# Side chain changes in a minibinder for a ribosomal subunit interface protein

The starting design was a helical minibinder of 94 residues that sat with its fourth and fifth helices against the target, a ribosomal subunit interface protein from Gammaproteobacteria. Every structure and binding effect described here is a computational prediction, not a measurement.

Target: MHIEIQSRDQPLDTALRAHIERRLGFALGRFSNRINRVEVTLSNLNGPRGGVDQHCQIRVAAGRLPTLVVEETAAELGAAIDRAVDRCGRNLARQVSRERNFSRDAWPVGDASSI

Starting binder: SRARREVIELAESAGSAKEFFKRMVRFRGLEGNEELYEPLFRQASKMGPEEGREFREDFVRDFESQGFESLEDIYDYLNGPLNFFYYYFVRLPQ

The predicted pose of the binder on its target:
Amino acid sequence: MHIEIQSRDQPLDTALRAHIERRLGFALGRFSNRINRVEVTLSNLNGPRGGVDQHCQIRVAAGRLPTLVVEETAAELGAAIDRAVDRCGRNLARQVSRERNFSRDAWPVGDASSI
Amino acid sequence: SRARREVIELAESAGSAKEFFKRMVRFRGLEGNEELYEPLFRQASKMGPEEGREFREDFVRDFESQGFESLEDIYDYLNGPLNFFYYYFVRLPQ
Repeated sequence: MHIEIQSRDQPLDTALRAHIERRLGFALGRFSNRINRVEVTLSNLNGPRGGVDQHCQIRVAAGRLPTLVVEETAAELGAAIDRAVDRCGRNLARQVSRERNFSRDAWPVGDASSI
Repeated sequence: SRARREVIELAESAGSAKEFFKRMVRFRGLEGNEELYEPLFRQASKMGPEEGREFREDFVRDFESQGFESLEDIYDYLNGPLNFFYYYFVRLPQ
């Protein structure tokens, strides 16, 4: 699973990068053998009342699965990220569950090649 | 289930990120293969106390959000983070 993080309106600091990678690792780690790339795009959105909302888009390119796109907006960037990651994890879990019902794939762990 | 509580207890009572990963490997039943994870344990030992605590807290948050129906589901979940963080910390240093 390759992770790319792009921040359009602010520099991406080390702590924020580490947080995103950590959250993606826990939420998507069990699907990592099926994920080619995860693209995270962070940006600011101007609200109608002049406030600035934080926006997080996560795009998951998973070989045999449909491409997943999740978008979240919040007053705080961490909240937008956390909600987007959680939705990605839940959506992939549902897609994998459907696939298991139609096939008996090996476990997604690296040891699957040794079975 | 009892297995869910055991995983949470193991994670919360771990004193470091290194101990956290060791406990997850052992819980998963990979005790005989701990040598394969030694590079991960070494990288995890480089985390300071605050980063290690944040790591374990984020694990518990994500783990508690899961709807596990079996021990097999828990093992499947744990294999993901173990293999991903091995790859990310050992093979693709940032």

The binder's F55, D58, F59, D62, P81 and F85 surrounded F26, an aromatic residue on a target helix, while its F84 and Y88 reached the target's strand residue I3. Binder D58 formed a salt bridge with target R22, and binder Q66 and Y77 met R30 in a target loop. All substitutions below were made in the binder, each variant building on the best design up to that point, called the parent sequence.

1. The binder bearing F20L, D58N and Y77R was predicted to engage the target far less tightly than the parent sequence, and no reliable pose emerged. D58N removed the charge that had paired with target R22, while Y77R put a positive side chain where a ring had rested on target R30. Either could have hurt, though neither was separated from F20L, at a position that only grazed target F26.

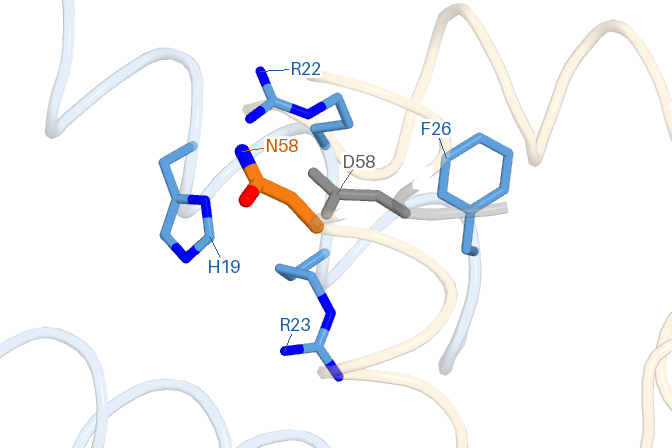
D58N laid onto the parent's pose near target H19, R22, R23 and F26, with the old side chain in gray, the new one in orange and target residues in blue. In every panel, a dashed line is a polar contact in that particular model; the description keeps to bonds found in a majority of the models.

2. In the model, F85T appeared to leave the binder much worse at binding. The phenylalanine had lain against target R22, G25 and F26, and the variant could not be placed with confidence. Glycine leaves a helix surface open for a broad ring to cover, and threonine was probably too short to do so.

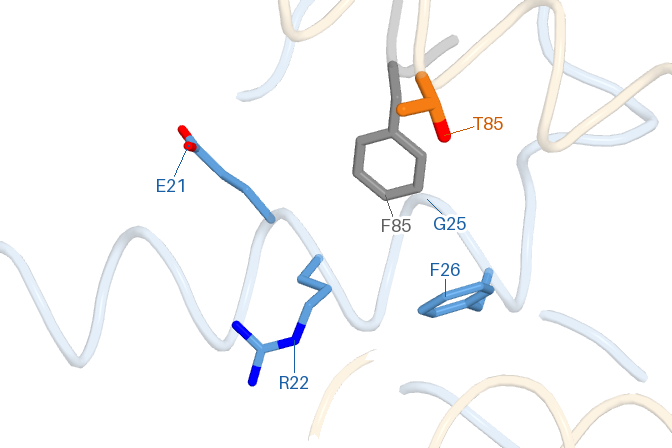
F85T beside target E21, R22, G25 and F26.

3. Carrying F85H, the binder was predicted to be far weaker than the parent sequence, again without a dependable pose. Histidine kept a flat ring, but a smaller and more polar one. The patch around target G25 and F26 seemed to need phenylalanine's size or hydrophobicity as well as its shape.

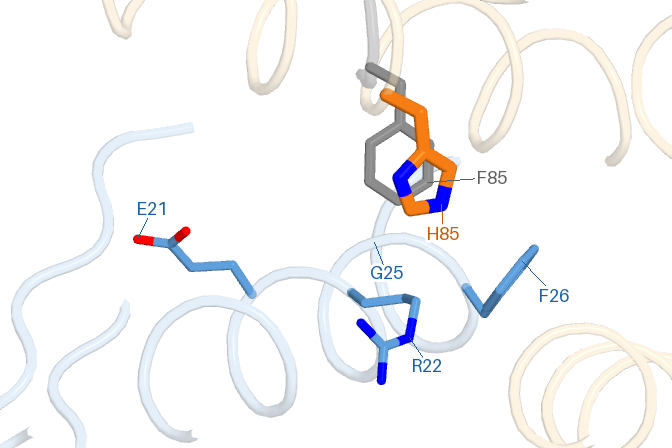
F85H with target E21, R22, G25 and F26.

4. E72P with F85D was expected to lower affinity sharply, and left the binding mode unresolved. E72 had made no lasting contact with the target, though proline can disturb a helix. Aspartate at 85 traded the ring on target G25 and F26 for a small charged group. That fitted the previous two results, although this pair could not be untangled.

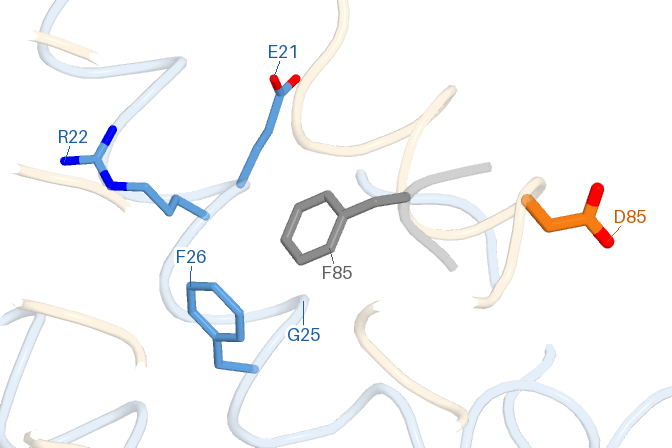
F85D overlaid on the parent's pose by target E21, R22, G25 and F26.

5. For D58E, R61D and Y77G, the computed verdict was a large loss, with no trustworthy pose. D58E lengthened the acid paired with target R22. R61D removed a positive charge near target R23, but turned a salt bridge with target D82 into a possible repulsion. Y77G took away the ring on target R30, and glycine tends to loosen helices. Any of these might have contributed.

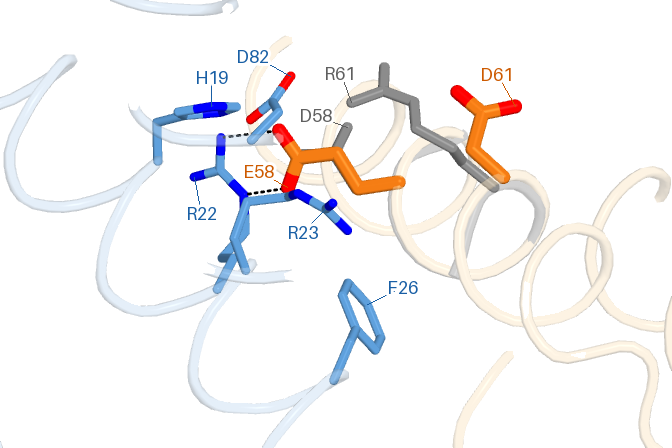
D58E and R61D among target H19, R22, R23, F26 and D82.

6. With F59I, G80V and N83R, the modelled binder held the target much less tightly than the parent sequence and found no convincing position. F59 had pressed on target F26, and branched isoleucine may have fitted that ring poorly. G80 had only brushed target G29 and R30, and N83 target V109 and G110, so crowding from their larger replacements was also possible.

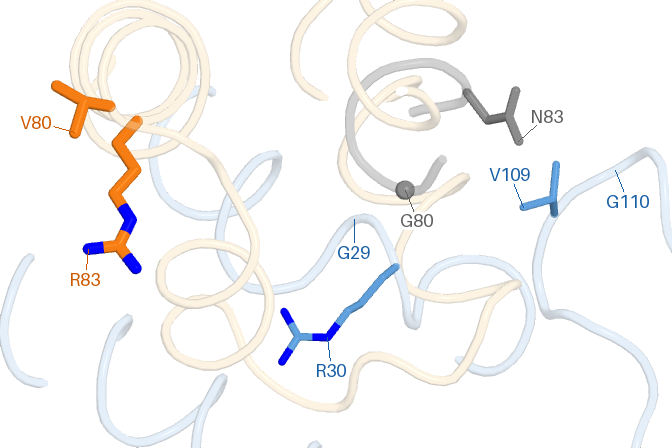
N83R and G80V superimposed on the parent's pose near target G29, R30, V109 and G110.

7. F55Y alone appeared to make the binder far worse at binding in the model, and its placement became uncertain. The original ring had packed against target R22 and F26, and tyrosine added just a hydroxyl. Perhaps there was no room for it, or no partner to compensate for burying a polar group.

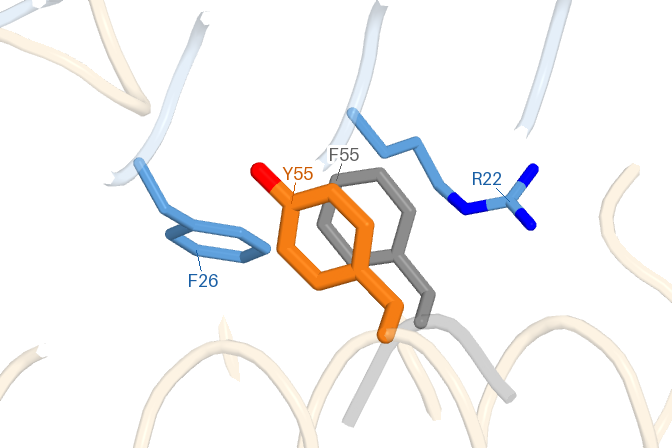
F55Y next to target R22 and F26.

8. Carrying D62M, the binder was probably much weaker than the parent sequence, with no credible pose predicted. The aspartate had touched target F26 while sitting near the like charge of target D86. Methionine removed that charge, which might have helped, but its longer side chain may not have fitted the space.

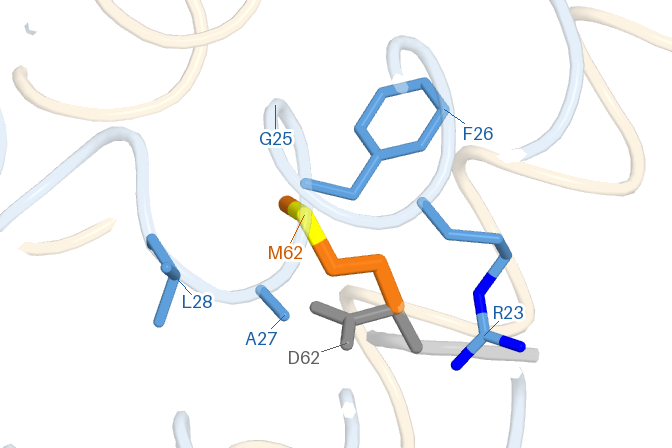
D62M laid onto the parent's pose by target R23, G25, F26 and A27.

9. Y77W and F84Q together were expected to reduce affinity greatly, and the complex was no longer well defined. F84 had covered target M1, I3 and G25, a largely nonpolar patch that glutamine would probably suit less well. Tryptophan also put a bulkier ring where Y77 had met target R30, so the cause remained ambiguous.

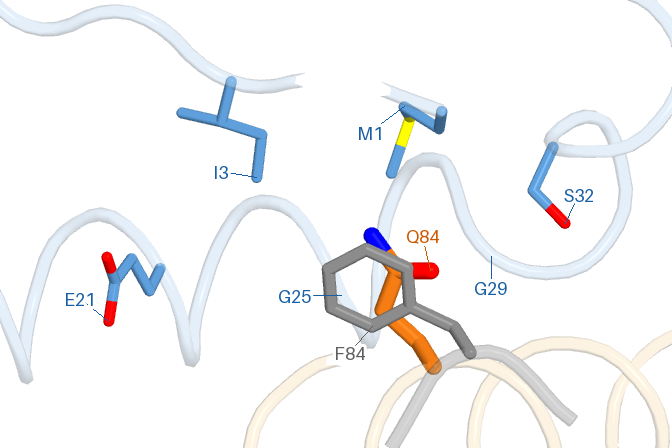
F84Q overlaid on the parent's pose near target M1, I3, E21 and G25.

10. F55L, D62E and G80D came out as a large predicted loss, without a settled pose. Leucine kept position 55 hydrophobic beside target R22 and F26. D62E lengthened an acid already close to target D86, and G80D introduced a charged side chain near target G29 and R30. The result could not be pinned on any one substitution.

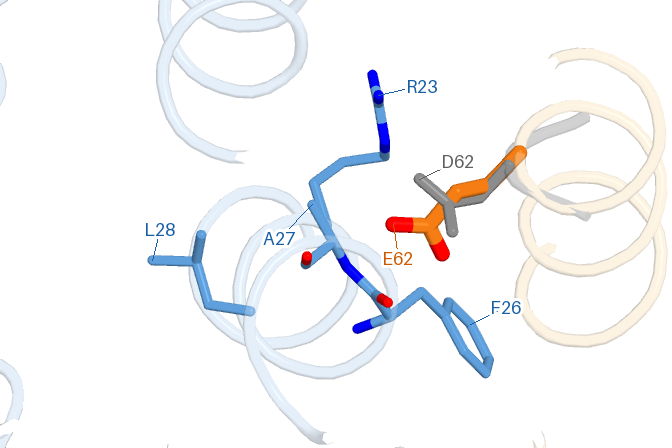
D62E superimposed on the parent's pose beside target R23, F26 and A27.

11. The binder bearing F55Y, F59I and N83L was predicted to grip the target far less tightly than the parent sequence and could not be positioned reliably. Both phenylalanines had contacted target F26, whereas N83 lay at the fringe. Since F55Y had been enough for a large loss by itself, this said little about the other two.

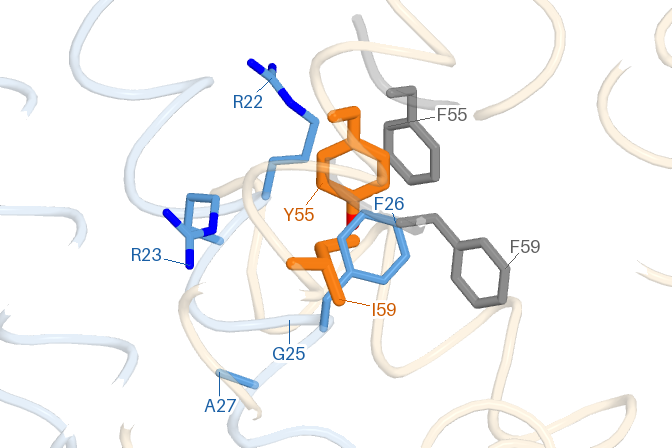
F55Y and F59I laid onto the parent's pose around target R22, R23 and F26.

12. In the model, F59L with Y88E left the binder much poorer at binding, with no clear pose. F59L removed a ring from target F26. Y88 had rested on target I3 and E21, so glutamate there both gave up aromatic packing and brought one acid toward another. Both changes were plausible causes.

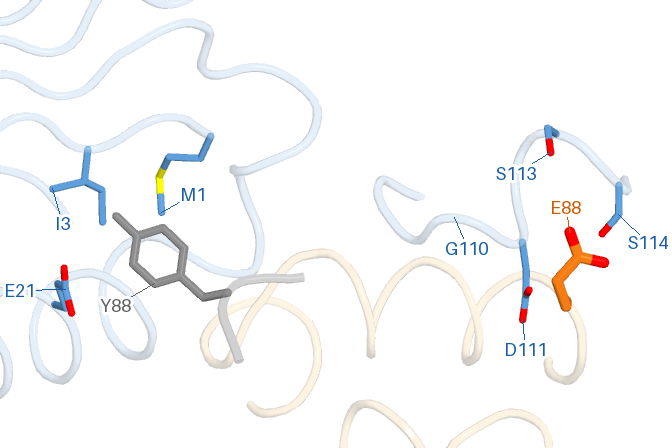
Y88E overlaid on the parent's pose near target M1, I3 and E21.

13. Carrying D76Y, the binder was predicted to be far stronger than the parent sequence. The aspartate had hardly reached target R30. In a shifted pose, tyrosine packed against target R30, F31, F102 and R104. An aromatic ring can lie against both phenylalanines and the flat ends of arginines, which probably let it turn a marginal position into a useful contact. This variant became the parent sequence.

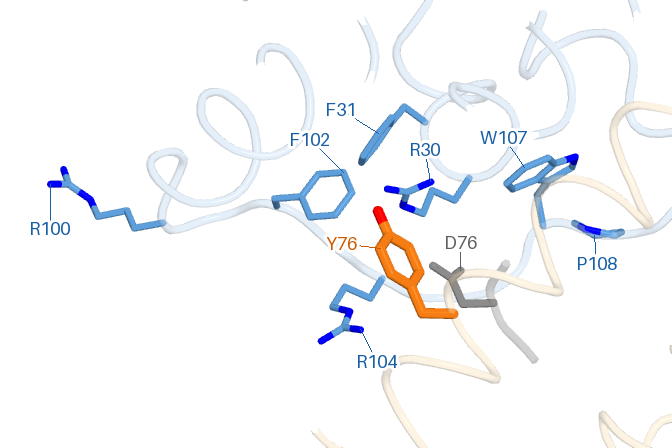
D76Y among target R30, F31, F102 and R104.

14. F55L with P81A was expected to raise affinity. L55 still packed on target R22 and F26, and A81 on target F26, but the pose moved. Binder F20 now packed on target F26 too, D58 gained a hydrogen bond to target H19, and Y76 gained one to the backbone of target R30. A smaller residue at 55 or a helix freed of proline may have allowed better seating, though neither was tested alone. F55L had also appeared in variant 10, a reminder that a losing combination need not rule out its members. Both substitutions were kept.

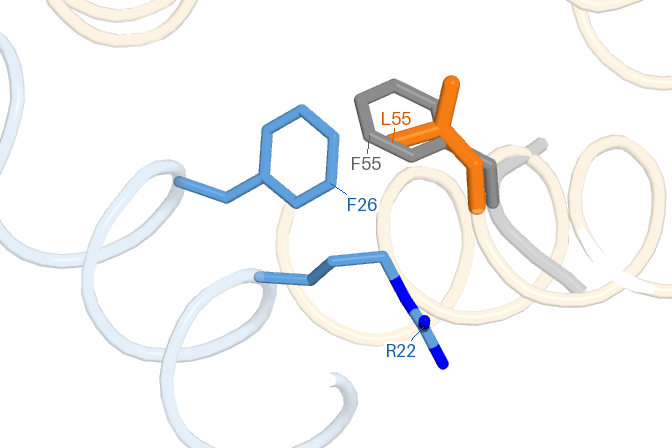
F55L against target R22 and F26.

15. For R28Q, N33Y and G80H, the computed verdict was a large loss, and the pose became unreliable. Binder R28 had no consistent target contact, N33 skimmed target S113, and G80 skimmed target G29 and R30. Such light contacts explained little. Every variant that replaced G80 had lost, hinting at tight space there, but each had carried other changes.

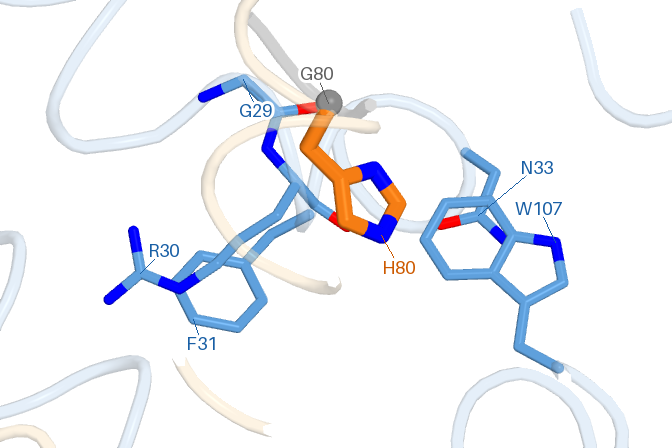
G80H superimposed on the parent's pose by target G29, R30 and F31.

16. The binder bearing R61A, D62S and S65A was predicted to engage the target more tightly than the parent sequence, in another shifted pose. R61A gave up salt bridges with target D82 and D86 but removed a like charge beside target R23. S62 kept contact with target F26, lost it with A27, and no longer held an acid near target D86. Where S65 had only grazed target D86, A65 packed on it and made a backbone hydrogen bond to target R90. Smaller side chains and less repulsion may together have let the helix settle, and all three substitutions were carried forward.

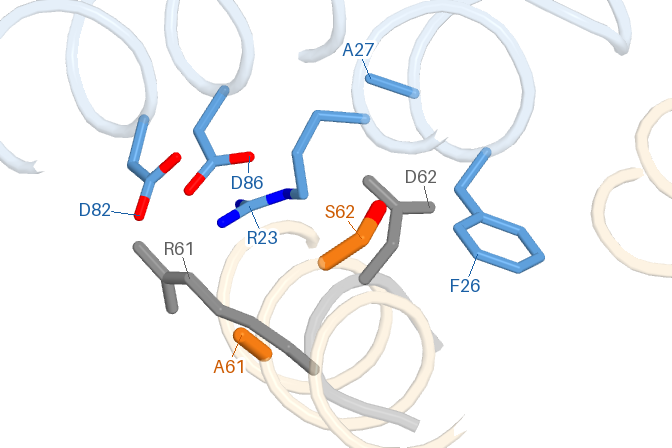
D62S and R61A near target R23, F26, A27, D82 and D86.

17. In the model, R28A with E54M appeared to leave the binder about as good at binding as before. Binder R28, which by now lay against target W107, lost that contact as alanine. M54 only brushed target R22, where E54 had formed a salt bridge. These peripheral interactions apparently added little, and the parent sequence was retained.

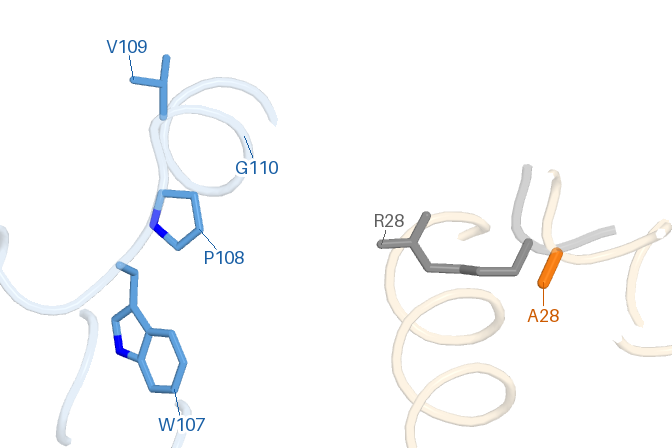
R28A near target W107, P108, V109 and G110.

18. Carrying E51I, the binder was probably little different from the parent sequence in predicted strength. The glutamate had made only glancing contact with target R22, and isoleucine made no stable contact at all. Binder Y76 picked up packing on target F31, without a clear overall benefit. The substitution was not kept.

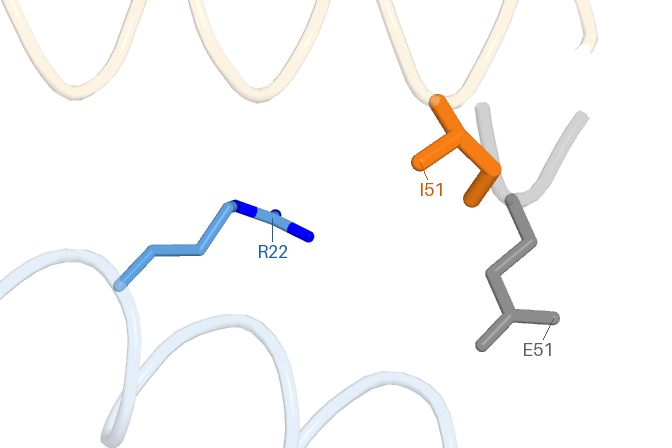
E51I near target R22.

The best design overall was variant 16, which carried F55L, R61A, D62S, S65A, D76Y and P81A. Its interface was modelled with confidence, and it was predicted to bind far better than the starting design.

Final binder: SRARREVIELAESAGSAKEFFKRMVRFRGLEGNEELYEPLFRQASKMGPEEGRELREDFVASFEAQGFESLEDIYYYLNGALNFFYYYFVRLPQ

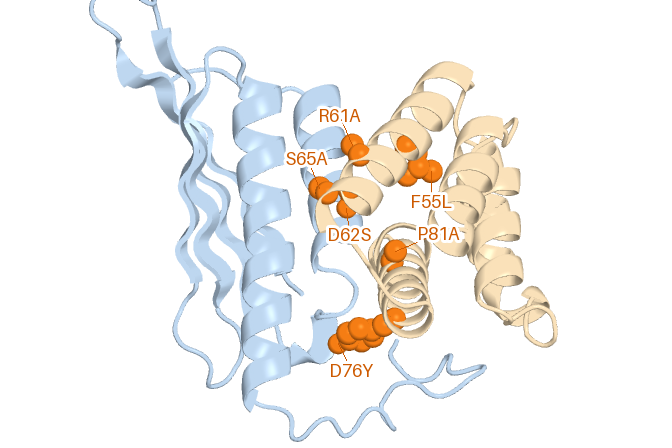
The final complex, with the target in pale blue, the binder in pale orange and side chains that differ from the start as orange spheres.

For this target, the predictions favored a mostly hydrophobic cradle around F26, including the binder's F20, L55, F59, A81 and F85. The evidence was clearest at binder position 85, where phenylalanine covered target G25 and smaller, more polar replacements fared badly. Position 55 accommodated phenylalanine or leucine, but not tyrosine. Binder F84 and Y88 extended the aromatic surface toward target I3 and E21, and D58 paired with target R22 and H19. These three, like F59, were only changed in combinations, so the case for keeping them was less direct.

At the target's R30 loop, the predictions favored tyrosine at binder position 76, alongside Q66, F68 and Y77. In the final model, Y76 packed on target R30 and hydrogen bonded to its backbone. Near target R23 and D86, the predictions favored small, uncharged residues at binder positions 61, 62 and 65, taken as a group. They argued against long side chains at 62 and, more tentatively, against replacing G80, while binder positions 28, 51 and 54 tolerated the changes in variants 17 and 18 with little effect.